**Researcher:** The target is a DUF6795 domain-containing protein from Gammaproteobacteria.

Target sequence: MSLFEPKKVCLFSAMSGVITLNGEPAKGAHVKRIVEKFYSSGHNTDETMTDDNGYFELPAVFDQSFLGKFLPGEFAIPQQVFVTYGGEEYKVWAGVKRTKDENSEARGNELVVQCKLDSEPQAIAVDRGFYYTQCSWGVETDED

Starting nanobody, numbered sequentially along its chain: EVQLVESGGGLVQAGGSLRLSCVASGISASTNRMAWYRQPPGNERDWVATIVLRLIVYADSVKGRFTVSRDNAKNTLYLQMNSLEPEDTATYYCWDLRLRIWGQGTLVTVSS

Predicted starting complex, target first:
């Protein structure tokens, strides 16, 4: 006998940080996150606003299966974050998380980002995940 | 109840330095997610710097001259201000990003 206990996976770690445009806080910016589910089709959407410091927080997003009969393929979770500020929309984060653990985007540290809306997106590889992003978080990238 | 108390302000000659402190006290007090602001006489509060864990972001006007640091054991946030100019004259405040509370402020006057 084994007790049936569904596995909980992290789709998108808790993210907090500061959004700037041209060196100034992006005050009152709208932040929208979209992350695909692992155990079913569809996606999760949540939203927040930056404060006067350009500061925002988004909670961790988890998934789990209670049925046990559907086994998804490889763990590869598309993640998107959009910022609307000053009448413009910025796709500040477009990534694929490839490990199930919370905080793997930051190699186990809290995911704390600075997103510069005036920057060009950069491709960042971390823990087999790939992130095309205007955000930085001081993480050591995967080597070739 | 968490309280923020700034100190270290005073009168200093242009080109001089000061270090400001912000002590967070109370149950669950922390300096992990903080900001420094300043209010010049007769003006609105201006953002100076934000610190979120290891992330520190400075206003362009103070970058290279001001440094934020903290002492977690003392629940104290610091603002080291170097190469001070008369335009840095202001009341300096700390702000807790999560609790959304201000300190009482500390006055810095930079004379020519």
């Amino acid at each position: 006998m084994s007790l049936f206990e569904p596995k909980k996976v992290c789709l998108f770690s808790a993210m907090s940080g500061v959004i700037t445009l041209n060196g100034e806080p992006a005050k009152g910016a709208h932040v929208k996150r979209i992350v695909e589910k692992f155990y079913s089709s569809g996606h999760n959407t949540d939203e927040t606003m930056t404060d006067d410091n350009g500061y925002f927080e988004l909670p961790a997003v988890f998934d789990q299966s209670f049925l046990g009969k559907f086994l998804p393929g490889e763990f590869a979770i598309p993640q998107q974050v959009f910022v609307t500020y000053g009448g413009e929309e910025y796709k500040v984060w477009a990534g694929v998380k490839r490990t199930k653990d919370e905080n793997s985007e930051a190699r186990g540290n809290e995911l704390v980002v600075q997103c510069k809306l005036d920057s060009e997106p950069q491709a960042i590889a971390v823990d087999r995940g790939f992130y095309y992003t205007q955000c930085s978080w001081g993480v050591e990238t995967d080597e070739d | 109840e968490v309280q923020l108390v700034e100190s270290g302000g005073g009168l200093v000659q242009a080109g001089g330095s000061l270090r400001l402190s912000c002590v967070a006290s109370g149950i669950s007090a922390s300096t992990n997610r903080m900001a420094w602001y300043r209010q010049p006489p007769g003006n609105e509060r201006d953002w100076v710097a934000t610190i979120v864990l290891r992330l520190i972001v400075y206003a362009d006007s103070v970058k290279g001259r001001f440094t934020v640091s903290r002492d977690n054991a003392k629940n104290t946030l610091y603002l080291q201000m170097n190469s001070l100019e008369p335009e840095d004259t202001a009341t300096y405040y700390c702000w807790d990003l999560r609790l959304r509370i201000w300190g009482q402020g500390t006055l810095v006057t930079v004379s020519s």

**Modeller:** All structures and outcomes here are computed, and none is measured in the laboratory.

**Researcher:** Does binding rise after the binder swap L53I?

**Modeller:** No, predicted binding stays flat. In the binder's CDR2 loop, L53 rests against target E110 and V112. Isoleucine, just as oily but branched nearer the backbone, keeps only V112, which suggests the touch on E110 matters little. The starting design remains the reference.

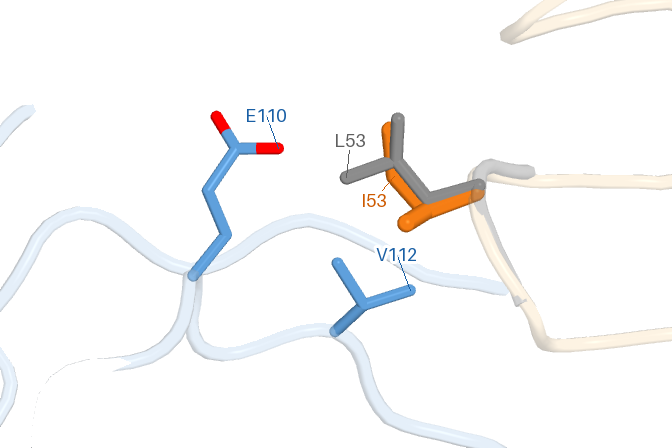
Binder swap L53I near target E110 and V112, with the old side chain gray, the new one orange and target residues blue. In every panel, a dashed line is a polar contact in that particular model; only those that persist from model to model count as bonds in the text.

**Researcher:** How does L53I together with V57R alter the way the binder recognises the target?

**Modeller:** Predicted recognition worsens greatly. Binder V57, also in CDR2, normally lies against target V18 and Q114, and this variant has no dependable placement on the target. Since L53I alone is neutral, suspicion falls on the long, charged arginine replacing a compact valine.

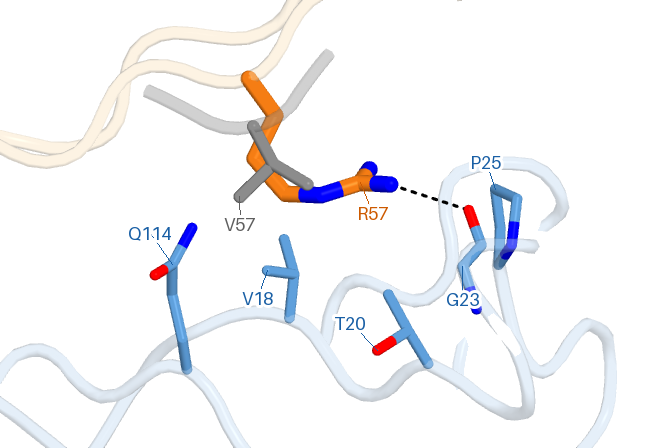
Binder swap V57R with target V18, T20, G23, P25 and Q114.

**Researcher:** Does the variant with R33M and R98N hold on more tightly?

**Modeller:** Seemingly not; its modelled grip loosens sharply. In the reference, R33 in CDR1 hydrogen-bonds to target S16 and Y55 and forms a salt bridge with E110, while R98 in CDR3 pairs with target E57. Neither replacement is charged, and no clear binding arrangement emerges. Losing the charge pairing is a likely cause, though the swaps' shares cannot be separated.

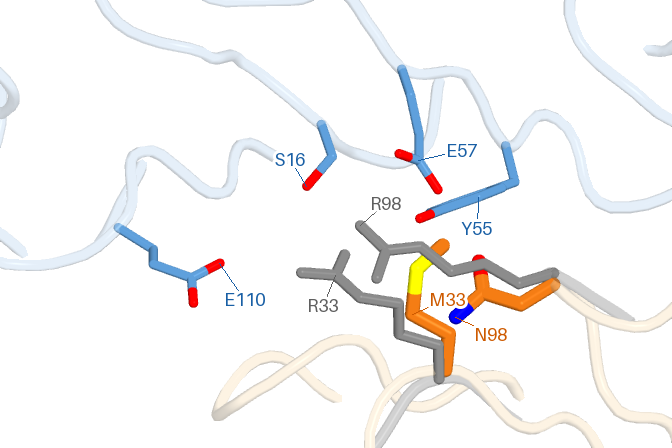
Binder swaps R33M and R98N, overlaid on the reference pose, with target S16, Y55, E57 and E110.

**Researcher:** Does L55W sacrifice binding strength?

**Modeller:** Yes, a great deal of predicted strength is lost. Binder L55 in CDR2 touches target V112 and Q114. Tryptophan keeps those, reaches V113, S136 and W137, and hydrogen-bonds to the V112 backbone.

Elsewhere, binder R33 settles against target Y55 and binder T50 gains a hydrogen bond to target N53. Binder V57 trades target Q114 for T20, and binder L53 leaves target E110. These richer contacts do not explain the decline.

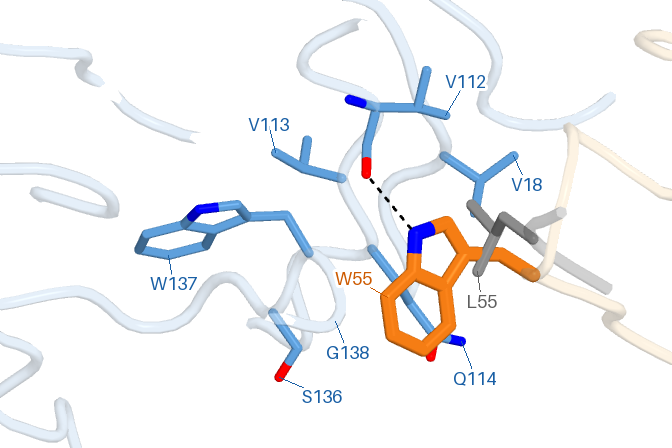
Binder swap L55W with target V112, V113, Q114, S136 and W137.

**Researcher:** Can the variant with L55F and R100N out-bind the reference?

**Modeller:** No, it is predicted to fall far short. Phenylalanine puts a rigid ring where binder L55 meets target V112 and Q114, while asparagine replaces a CDR3 arginine that only grazes target D51. The variant cannot be placed reliably, and either swap could be responsible.

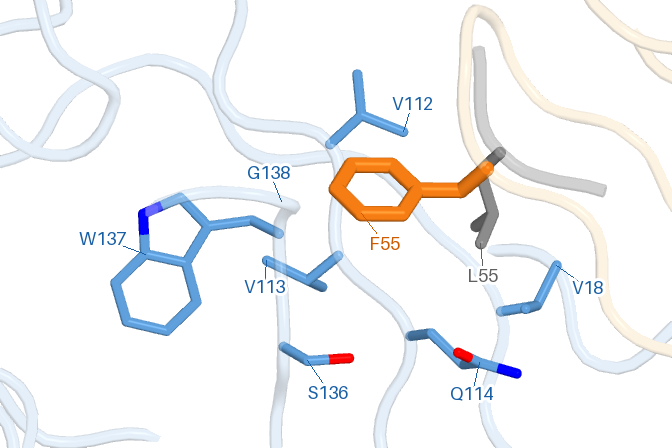
Binder swap L55F with target V18, V112, Q114 and W137.

**Researcher:** Does binding rise after V57R alone?

**Modeller:** No, predicted binding falls steeply, again without a settled docking position. Arginine is therefore enough to do the damage without L53I. The spot beside target V18 and Q114 probably suits a small nonpolar side chain, whereas arginine needs more room and is costly to shield from water.

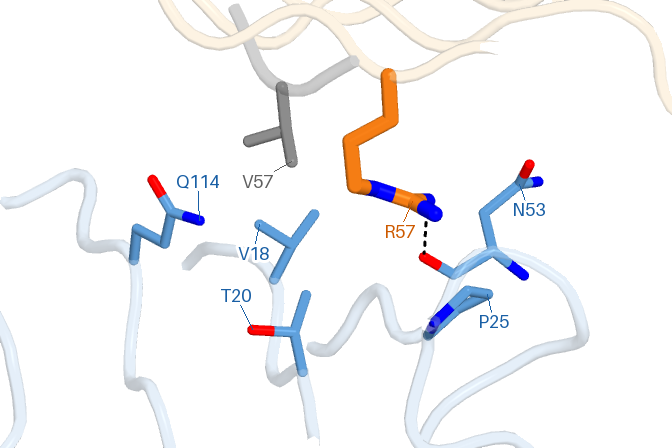
Binder swap V57R with target V18, T20, P25, N53 and Q114.

**Researcher:** How do L55D and L97V together alter recognition?

**Modeller:** It becomes much worse in the prediction. Binder L55 normally covers target V112 and Q114, and L97 in CDR3 leans on target N53 and Y55. The new contacts are too uncertain to describe. Aspartate may bring an unwelcome charge to a nonpolar contact, and valine may be too short, but neither effect is isolated.

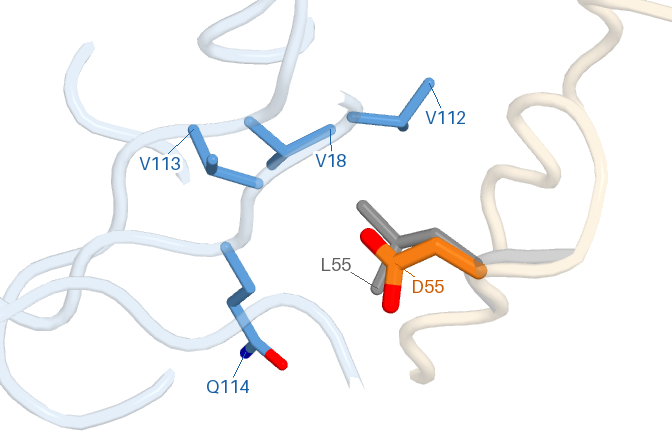
Binder swap L55D, overlaid on the reference pose, with target V18, V112, V113 and Q114.

**Researcher:** Does the variant with L53G and I56V hold the target more tightly?

**Modeller:** Seemingly not; its computed grip loosens. Glycine gives up the contacts of binder L53 with target E110 and V112. Binder position 56 makes no lasting contact with either side chain, and binder R98 gains some packing against target E57. Lost packing or a floppier CDR2 could explain the result, although I56V may contribute.

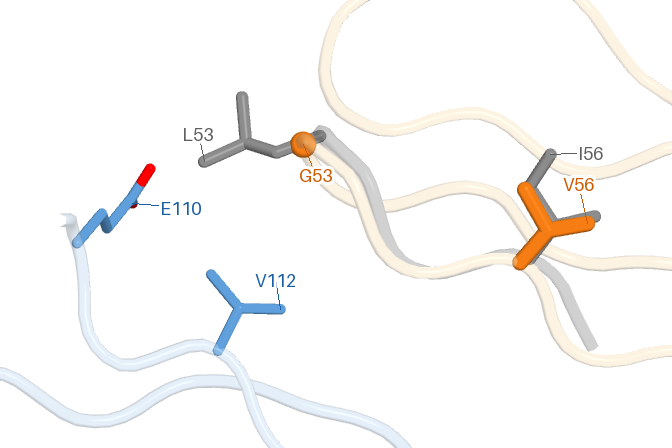
Binder swaps L53G and I56V with target E110 and V112.

**Researcher:** Does L97I sacrifice binding strength?

**Modeller:** Yes, the predicted loss is large. Leucine at this binder position touches target N53 and Y55, while isoleucine retains only Y55. A new contact between binder framework residue D60 and target G23 does not compensate. The two side chains are the same size, so the position of the branch seems to matter.

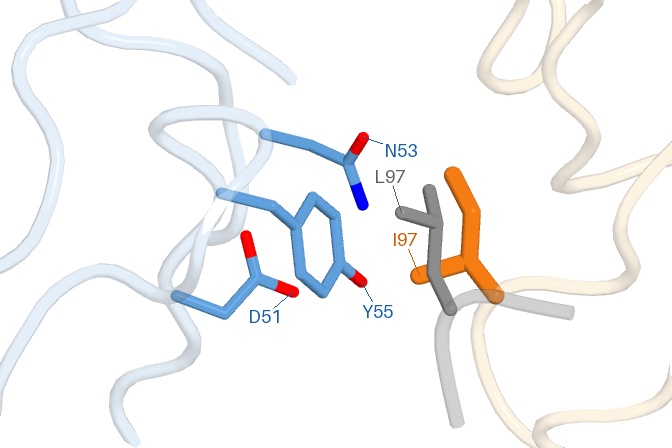
Binder swap L97I with target D51, N53 and Y55.

**Researcher:** Can the variant with L97F and R98A out-bind the reference?

**Modeller:** No, it falls far short in the prediction, with no trustworthy bound arrangement. Phenylalanine may crowd the leucine's place against target N53 and Y55, and alanine cannot keep the salt bridge to target E57. Either or both could matter. The reference is still the starting design.

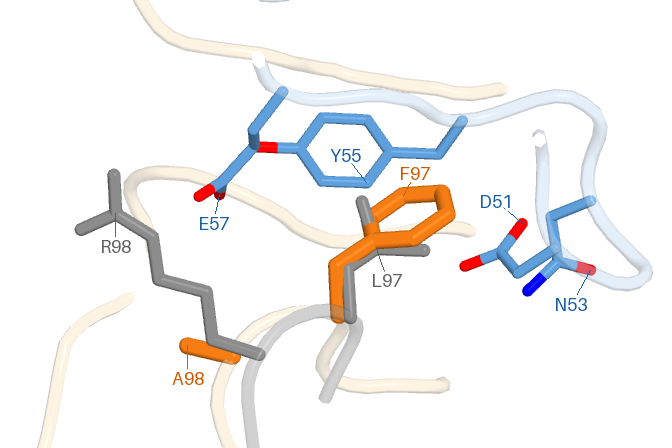
Binder swaps L97F and R98A with target D51, N53, Y55 and E57.

**Researcher:** Does binding rise after T50V and R54Y?

**Modeller:** Yes, predicted binding rises. Both sit in CDR2. Valine resembles threonine in shape but lacks its hydroxyl, and it keeps the contact with target V18 while adding target N53. Binder R54 has no stable partner, whereas Y54 lies against target V112 and hydrogen-bonds to the backbone of V112 and W137. Either gain could help, and both swaps enter the new reference.

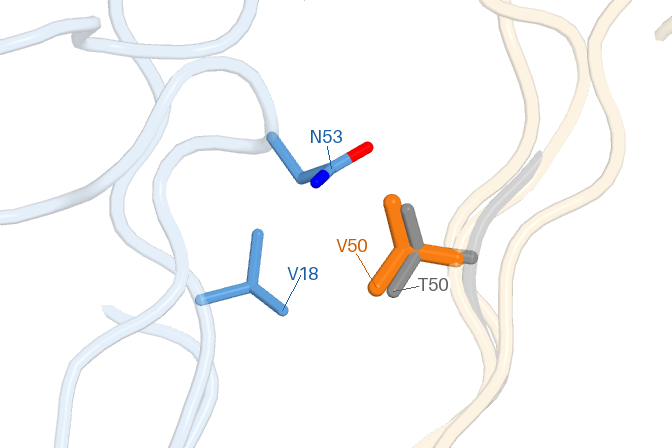
Binder swap T50V with target V18 and N53.

**Researcher:** How do L53V and L55W alter recognition on that reference?

**Modeller:** Modelled recognition improves, and both are carried forward. Binder V53 keeps target V112 but releases E110. Where binder L55 touches target V18, V112 and Q114, tryptophan spreads over V112, V113, Q114, S136 and W137 and hydrogen-bonds to the V112 backbone.

Binder R33, V52 and V57 gain packing against target Y55, G17 and T20, respectively. Binder V50, Y54 and V57 lose it against target V18, V112 and Q114.

Tryptophan makes the same contacts in the starting design, where it fares badly, so its value appears to depend on its neighbours. The smaller V53, the swaps at 50 and 54, or their combination may let the loop accommodate it.

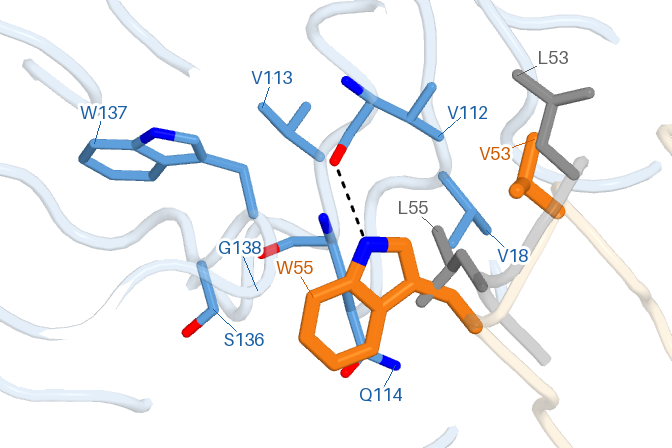
Binder swaps L55W and L53V with target V18, V112, V113, Q114, S136 and W137.

**Researcher:** Does the variant with R33I and W55L hold on more tightly?

**Modeller:** Seemingly not; its predicted grip is far looser, and its placement is unresolved. Isoleucine cannot reproduce the polar bonds of binder R33 to target S16, Y55 and E110. Leucine lacks the tryptophan's reach toward target S136 and W137. Both losses are plausible causes.

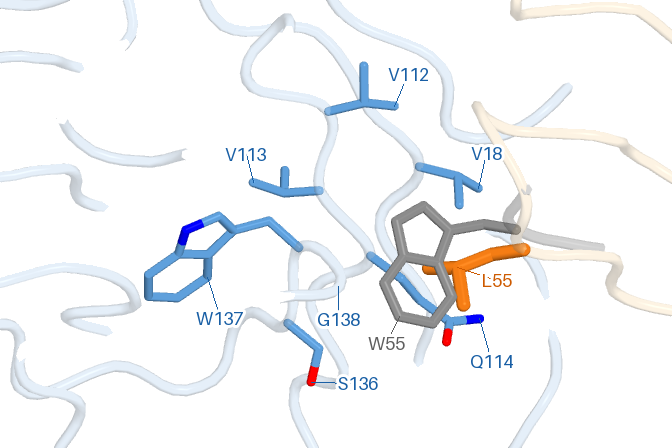
Binder swap W55L, overlaid on the reference pose, with target V112, V113, Q114, S136 and W137.

**Researcher:** Does Y54K sacrifice binding strength?

**Modeller:** No, predicted strength improves, and K54 joins the reference. At this binder position, tyrosine and lysine both touch target W137 and hydrogen-bond to its backbone, so the contacts do not explain the gain. A positive charge might suit this acidic target, but the starting arginine is also positive and finds no steady partner, so charge alone is a doubtful explanation.

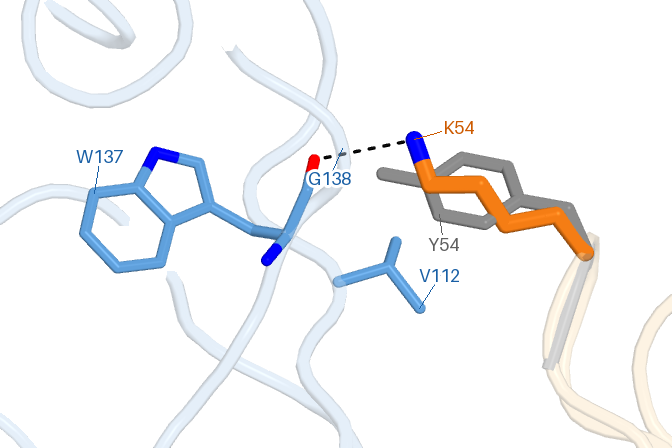
Binder swap Y54K with target V112, W137 and G138.

**Researcher:** Can the R33T variant out-bind the reference?

**Modeller:** No, it is predicted to fall far short, and no convincing complex emerges. Binder R33 lies against target Y55, hydrogen-bonds to it and to S16, and pairs with E110. Short, neutral threonine is unlikely to replace that network. This single swap shows how heavily the prediction depends on R33, which stays.

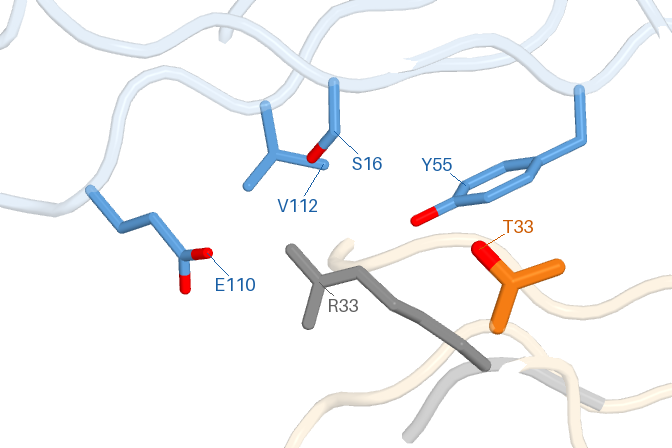
Binder swap R33T, overlaid on the reference pose, with target S16, Y55, E110 and V112.

**Researcher:** Which design comes out best overall?

**Modeller:** The one carrying T50V, L53V, R54K and L55W. It is predicted to bind far better than the start, and its interface is modelled with confidence.

Final sequence: EVQLVESGGGLVQAGGSLRLSCVASGISASTNRMAWYRQPPGNERDWVAVIVVKWIVYADSVKGRFTVSRDNAKNTLYLQMNSLEPEDTATYYCWDLRLRIWGQGTLVTVSS

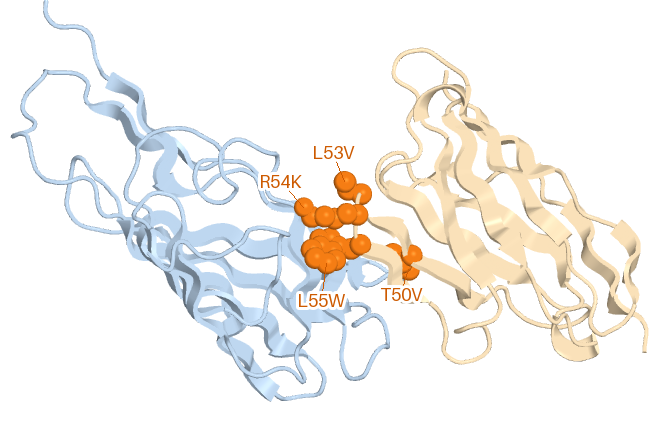
The final complex, with the target pale blue, the binder pale orange and side chains that differ from the start as orange spheres.

**Researcher:** What does this target want from a binder?

**Modeller:** The predictions favor arginine at binder position 33, facing target S16, Y55 and E110, and leucine at 97, against target N53 and Y55. Binder R98 pairs with target E57, although no variant isolates its contribution. Framework Y37 and W47 meet target N53 and P25 and are never varied.

In CDR2, they favor compact valines at 50, 52, 53 and 57, over target G17, V18, T20, N53 and V112. Alongside these, lysine at 54 and tryptophan at 55 reach the target backbone at W137 and V112, respectively, with tryptophan favored only amid the altered neighbours.

They argue against replacing binder R33, putting arginine at 57 or isoleucine at 97, and adding W55 alone to the starting loop. Glycine at 53 and aspartate or phenylalanine at 55 also look unpromising, though that evidence comes only from paired swaps.